Client: The target is L-fuculose phosphate aldolase from Gammaproteobacteria.

Target sequence: MERNKLARQIIDTCLEMTRLGLNQGTAGNVSVRYQDGMLITPTGIPYEKLTESHIVFIDGNGKHEEGKLPSSEWRFHMAAYQSRPDANAVVHIMPFIARQFPFLTDRSPLFTT

Starting minibinder: PPNALIIELTRTNDDDDRPTFRVRITVIDDDDRPVEIDVDITVRVDDDGDIRVIVRVIVRFPDGVVQVNFAPFMGPGDKVVVIVPFPFPQ

Structure prediction before any mutation:
């Protein structure tokens, strides 16, 4: 698949994850397998400001594009691909943990569509 | 391996009119705490005809609840791995 389409799909995935998890405070990074390496979200750029050119390529040796800074957790993604050769994408999430009150079921809003 | 929640979503067929999926959820927990797991899956076709899969996973531990939302695009044979390490953020 073309690099620019994959980069747009990464961005759209991040935006939808944020929309779906707004009340849960999701922080994460997304990569897809590309060539001998991966395309991954950058460090330090809010998802709403991401463009395709911000998405970083890291090759199979861990070398990333000059002038671009990938997610600080890029090594975690690379290790996941190495241990799971059939994986096409990796999402690494640090979700917000909500406590349940003993007598209330939290019917958390699900942001669909 | 360290304690983690691992969610594996696989697109299992080639038919875009009736796409099928498998979800495998693995809880790696040294304490082997009992968990309850709810999964909701919704499939959407976007304006470009691409298949988006909207997944909500709720895992209920004795000491807390984790909700994981993700919405990848999935072509035939694609596999997405979601990894949520333990302990969770404070």
């Amino acid at each position: 698949m073309e690099r620019n389409k994959l980069a747009r799909q990464i961005i759209d995935t991040c935006l939808e994850m944020t929309r779906l998890g707004l009340n849960q405070g999701t922080a994460g990074n997304v990569s897809v397998r590309y060539q001998d390496g991966m395309l991954i979200t950058p460090t330090g750029i809010p998802y709403e400001k991401l463009t395709e050119s911000h998405i970083v390529f890291i090759d199979g040796n861990g070398k990333h594009e000059e002038g671009k800074l990938p997610s600080s957790e890029w090594r975690f993604h690379m290790a996941a691909y190495q241990s799971r050769p059939d994986a096409n994408a990796v999402v690494h999430i640090m979700p917000f943990i909500a406590r349940q009150f003993p007598f209330l079921t939290d019917r958390s809003p699900l942001f669909t569509t | 391996p360290p304690n983690a929640l691992i969610i594996e979503l696989t697109r299992t067929n080639d038919d875009d009119d009736r796409p099928t999926f498998r979800v495998r959820i693995t809880v790696i927990d040294d304490d082997d705490r009992p968990v309850e797991i709810d999964v909701d899956i919704t499939v959407r076709v976007d304006d470009d005809g691409d298949i988006r899969v909207i997944v909500r996973v709720i895992v209920r531990f004795p000491d807390g609840v984790v909700q994981v939302n993700f919405a990848p695009f999935m072509g035939p044979g694609d596999k997405v791995v979601v990894i949520v390490p333990f302990p969770f953020p404070q």

Consultant: All structures and binding outcomes discussed here are computed, not measured.

Client: The first round is I to W at position 83, in the binder's strand 6. What happens?

Consultant: It scores far below the start. I83 rests against target F76 and forms backbone hydrogen bonds with target V91 and I93. With tryptophan, no reliable pose emerges. Its double ring is probably too bulky where the two strands pair.

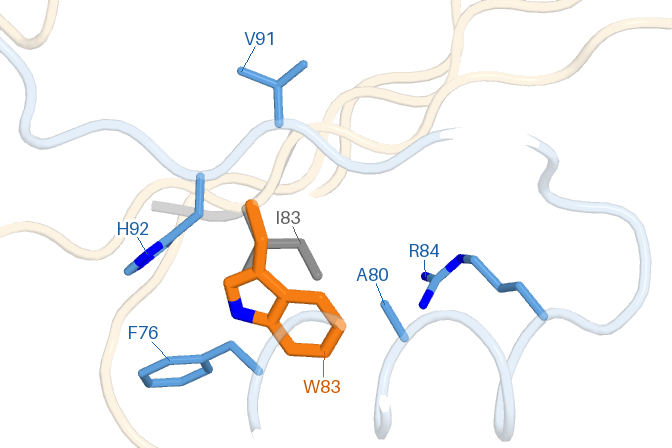
I to W at position 83, with the old side chain gray, the new one orange, and target residues including F76, V91 and H92 blue. The close-ups each come from a single predicted structure, whose polar contacts are dashed; the discussion ignores those that don't recur across predictions.

Client: What about P to F at loop position 89?

Consultant: This is far inferior to the start by the score. P89 only grazes target I97, yet the variant cannot be placed with confidence. So faint a contact explains little; proline's stiffness may matter more.

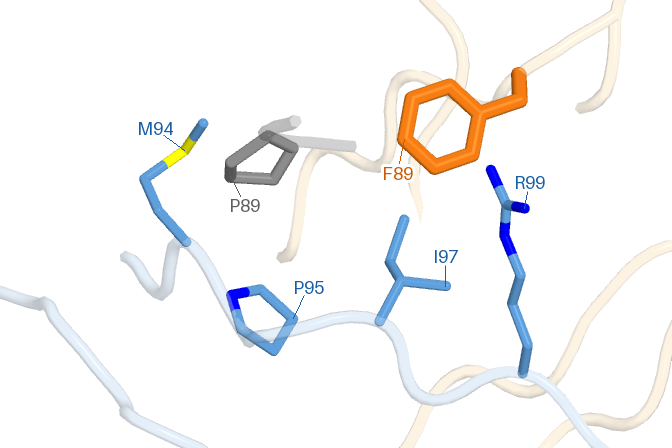
P to F at position 89, overlaid on the earlier pose near target P95, I97 and R99.

Client: And R to E at position 52, in strand 4?

Consultant: The score falls far below the start's. R52 lies against target E16, and the variant has no dependable pose. Putting a negative charge beside that acidic residue plausibly causes repulsion.

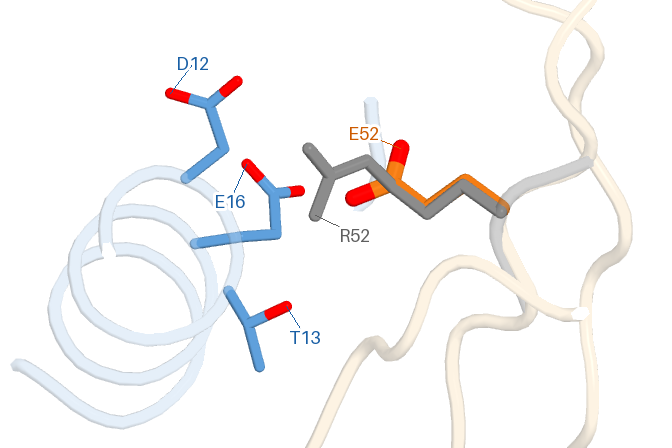
R to E at position 52, overlaid on the earlier pose near target D12, T13 and E16.

Client: This round combines F to M at position 70, in strand 5, with I to R at position 83.

Consultant: The pair scores far below the start. F70 meets target M17 and I83 meets target F76, but the variant's placement is uncertain. Losing a ring or putting charge against a nonpolar surface could each hurt; their effects aren't separated.

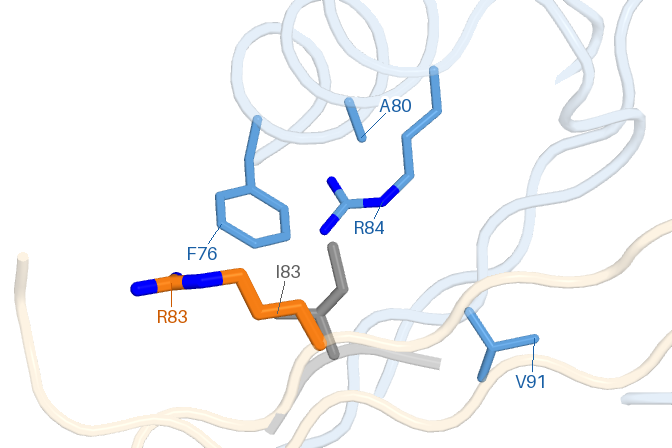
I to R at position 83, overlaid on the earlier pose near target F76, R84 and V91.

Client: How does F to L at loop position 73 fare?

Consultant: By the score, it is inferior to the start. F73 lies across target Q9 and D12, while leucine yields no trustworthy pose. A broad, flat ring may cover that helix surface better.

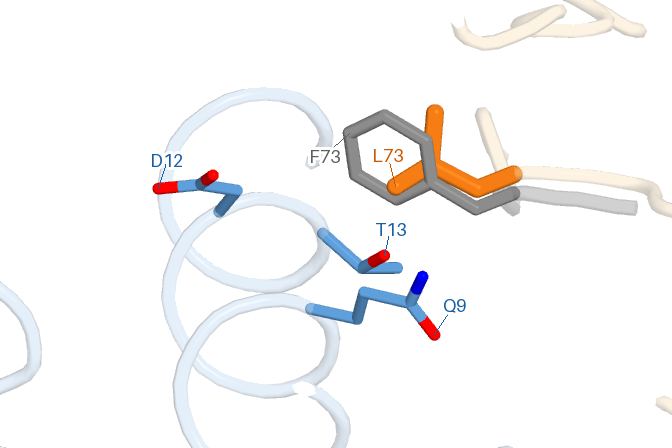
F to L at position 73, beside target Q9, D12 and T13.

Client: What about T to R at loop position 20, with D to R at position 40, in strand 3?

Consultant: Together they score far above the start, making this the best design so far. Neither position keeps a steady contact with the target, before or after, so direct contacts don't explain it. The pose moves, perhaps through altered charge or folding, and neither replacement can be credited alone.

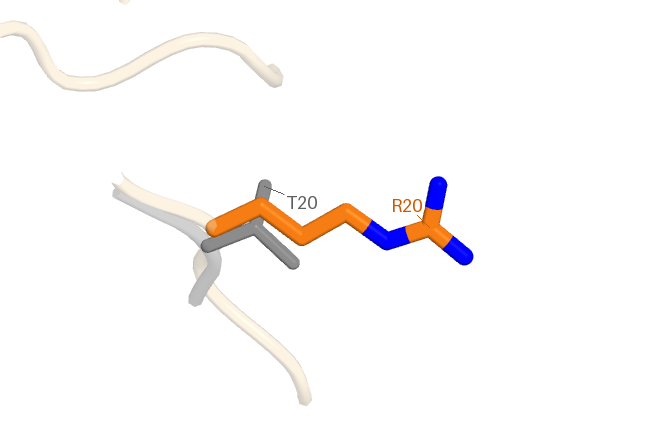
T to R at position 20, with no target residue near enough to draw.

Client: On that background, what of D to H at position 50, in strand 4, with P to Y at loop position 62?

Consultant: That scores far below the best design so far. D50 makes a salt bridge with target K5 and a hydrogen bond to target Q9, while P62 brushes target F103. Neither new residue holds a contact. The binder shifts, reaching target R84 and P95 through E8 and V66 but losing packing against target M17 and L20. The broken salt bridge is a likely contributor, though it isn't tested alone.

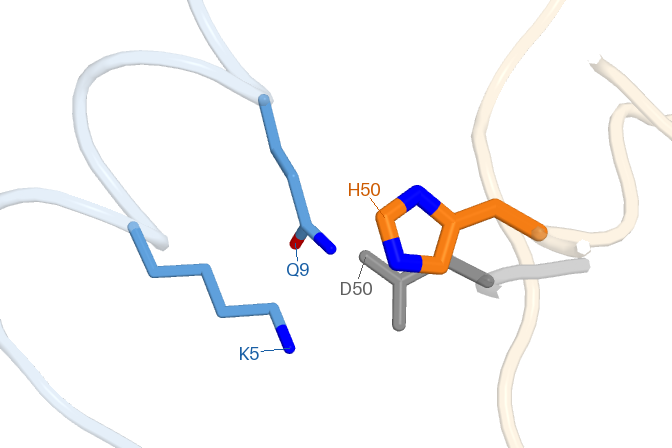
D to H at position 50, beside target K5 and Q9.

Client: And Q to Y at position 67, in strand 5?

Consultant: The score marks it far inferior to the best design so far. Q67 only skims target Q24, whereas tyrosine settles against target L22 in a shifted pose. Making room for the ring may cost more than the new contact provides.

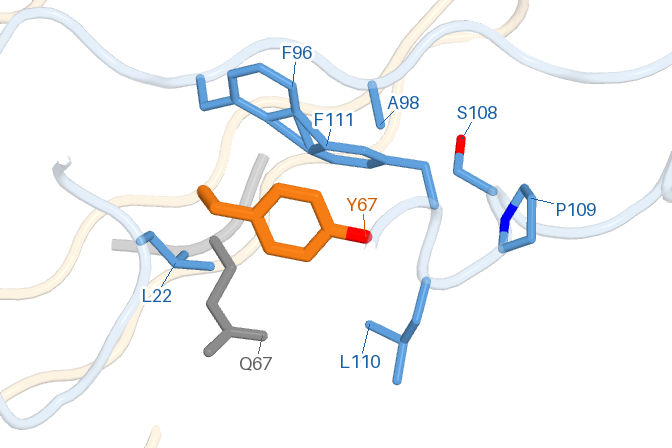
Q to Y at position 67, with target residues including L22, F96 and A98.

Client: Suppose we pair Q to H at position 67 with R to Y at position 44, in strand 3.

Consultant: This also lands far below the best design so far. R44 forms a salt bridge with target E16, despite the like charge of target R19 nearby. Y44 hardly reaches E16, and H67 has no lasting contact. As the pose moves, binder D50 loses its hydrogen bond to target Q9 and binder D78 leaves target N88. The missing charge pair may matter, but either replacement could be responsible.

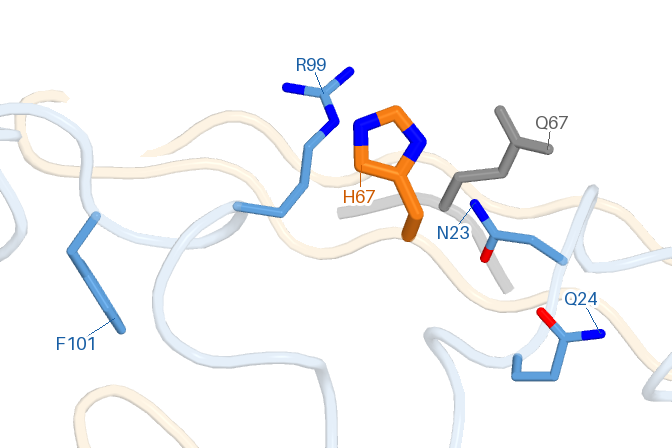
Q to H at position 67, near target N23, Q24, R99 and F101.

Client: What does N to A at position 69, in strand 5, do?

Consultant: It scores above the best design so far and is carried forward. Both residues touch target L20, but with alanine the pose adjusts. Binder V65 gains a backbone hydrogen bond with target A98, and binder V66 and V68 meet target P95 and I93. The smaller, nonpolar side chain seemingly lets the whole strand settle closer.

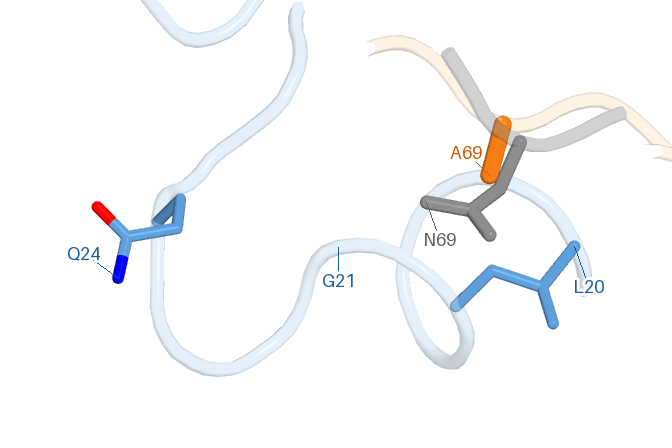
N to A at position 69, beside target L20, G21 and Q24.

Client: And P to R at loop position 87?

Consultant: It is superior by the score and becomes the best design so far. P87 has no steady contact, and R87 just grazes target I97. Elsewhere, binder P89 gains a backbone hydrogen bond to target R99, while binder R52 loses contact with target D12. The benefit may come from a freer loop more than from arginine itself.

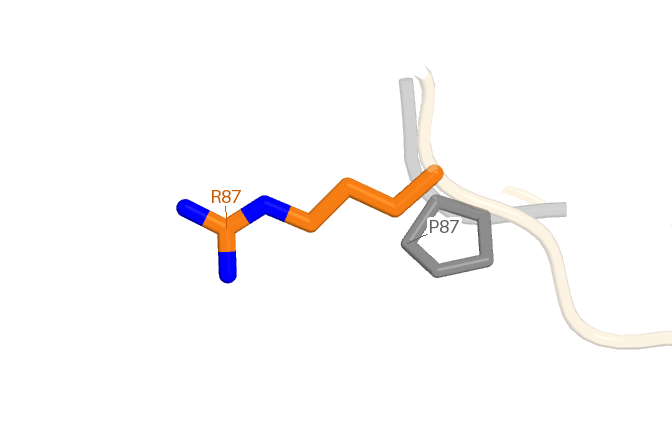
P to R at position 87, with no target residue near enough to draw.

Client: This round has G to H at position 64, in strand 5, and P to Y at position 89.

Consultant: It scores about level with the best design so far. G64 lightly touches target A98, R99 and Q100, while histidine sits more firmly on target I97 and R99. Y89, however, gives up the hydrogen bond to target R99 and only brushes it. Gain and loss may cancel, and neither replacement is kept.

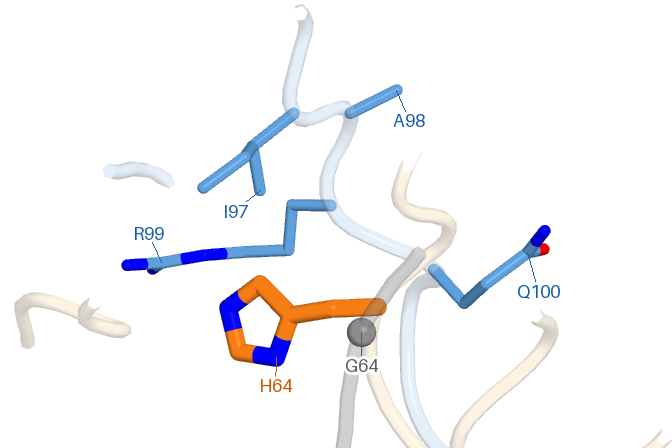
G to H at position 64, beside target I97, A98, R99 and Q100.

Client: How about I to Y at position 54, in strand 4?

Consultant: The score is essentially unchanged, so the best design so far stands. Tyrosine retains isoleucine's contact with target L20 and adds packing and a hydrogen bond with target E16. Such a bond may merely replace one to water.

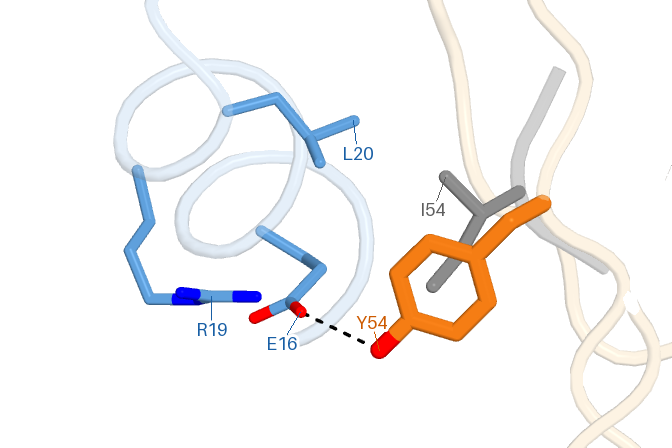
I to Y at position 54, beside target E16, R19 and L20.

Client: And V to A at position 68, in strand 5?

Consultant: It roughly ties the best design so far and isn't retained. Alanine still reaches target I93, as valine does, although binder P85 loses touch with target M94. Valine's extra bulk appears dispensable.

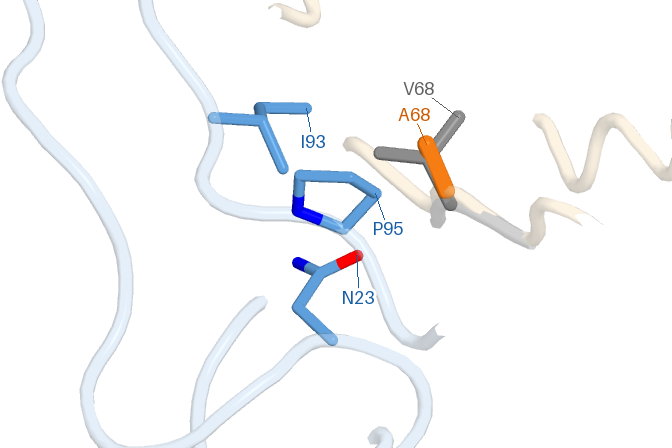
V to A at position 68, near target N23, I93 and P95.

Client: What about V to W at position 84, in strand 6, with R to Y at position 87?

Consultant: By the score, this is far inferior to the best design so far. V84 rests on target P95; tryptophan instead meets target I93 and F96 and hydrogen-bonds to the backbone of target M94. Position 87 goes from grazing target I97 to backbone pairing with target F96 and A98. Meanwhile, binder V65, V66 and Q67 lose their links to target A98, P95 and F96. Together the replacements seem to displace strand 5.

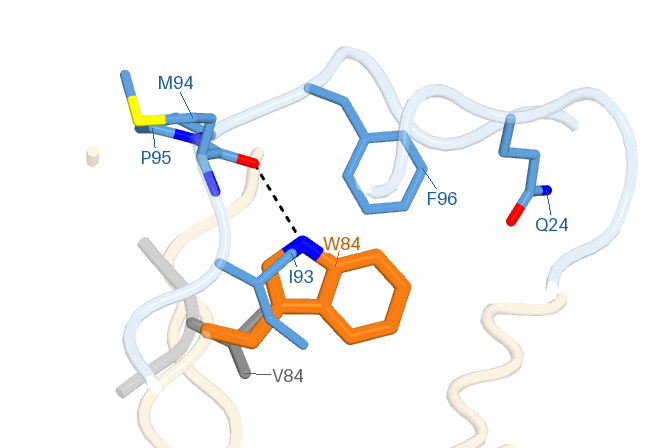
V to W at position 84, with target residues including I93, M94, P95 and F96.

Client: And R to K at position 60, in strand 4, with V to I at position 80, in strand 6?

Consultant: They score on a par with the best design so far, which stays. Neither residue at position 60 engages the target steadily, and both at position 80 lie against target A89. These conservative replacements apparently change little.

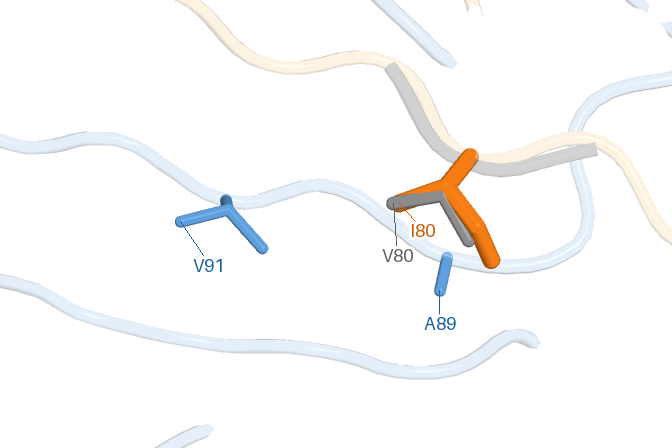
V to I at position 80, beside target A89 and V91.

Client: Which design is best overall?

Consultant: The one carrying T to R at position 20, D to R at position 40, N to A at position 69 and P to R at position 87. It scores far above the start, with a confidently predicted interface.

Final sequence: PPNALIIELTRTNDDDDRPRFRVRITVIDDDDRPVEIDVRITVRVDDDGDIRVIVRVIVRFPDGVVQVAFAPFMGPGDKVVVIVPFRFPQ

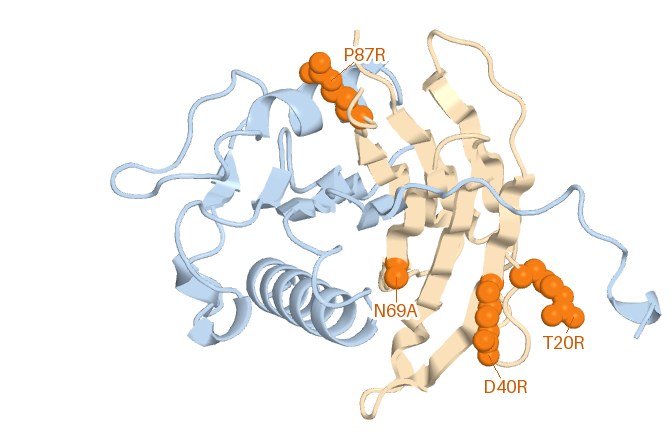
The final complex, with the target pale blue, the binder pale orange and side chains that differ from the start as orange spheres.

Client: So what does this target want from a binder?

Consultant: The predictions favor backbone pairing along two stretches. Binder K79, V81 and I83 pair with target N88, A89, V91 and I93, while binder V65 and Q67 pair with target A98 and F96. Modest nonpolar side chains suit binder positions 80 to 84, with glutamine at 67 and a small residue at 69.

Facing the target helix from K5 to L20, they favor an acid at binder position 50, a positive charge at 52, hydrophobic packing at 54 and 70, and an aromatic ring at 73. Arginine is also favored at 87, and jointly at 20 and 40 for unclear reasons. Positions 54 and 68 tolerate some change in size.

They argue against tryptophan at 83, an acid at 52, tyrosine at 67 and, in the starting background, phenylalanine at 89. Extra contacts alone don't ensure better predicted binding, especially when they come at the expense of existing strand pairing.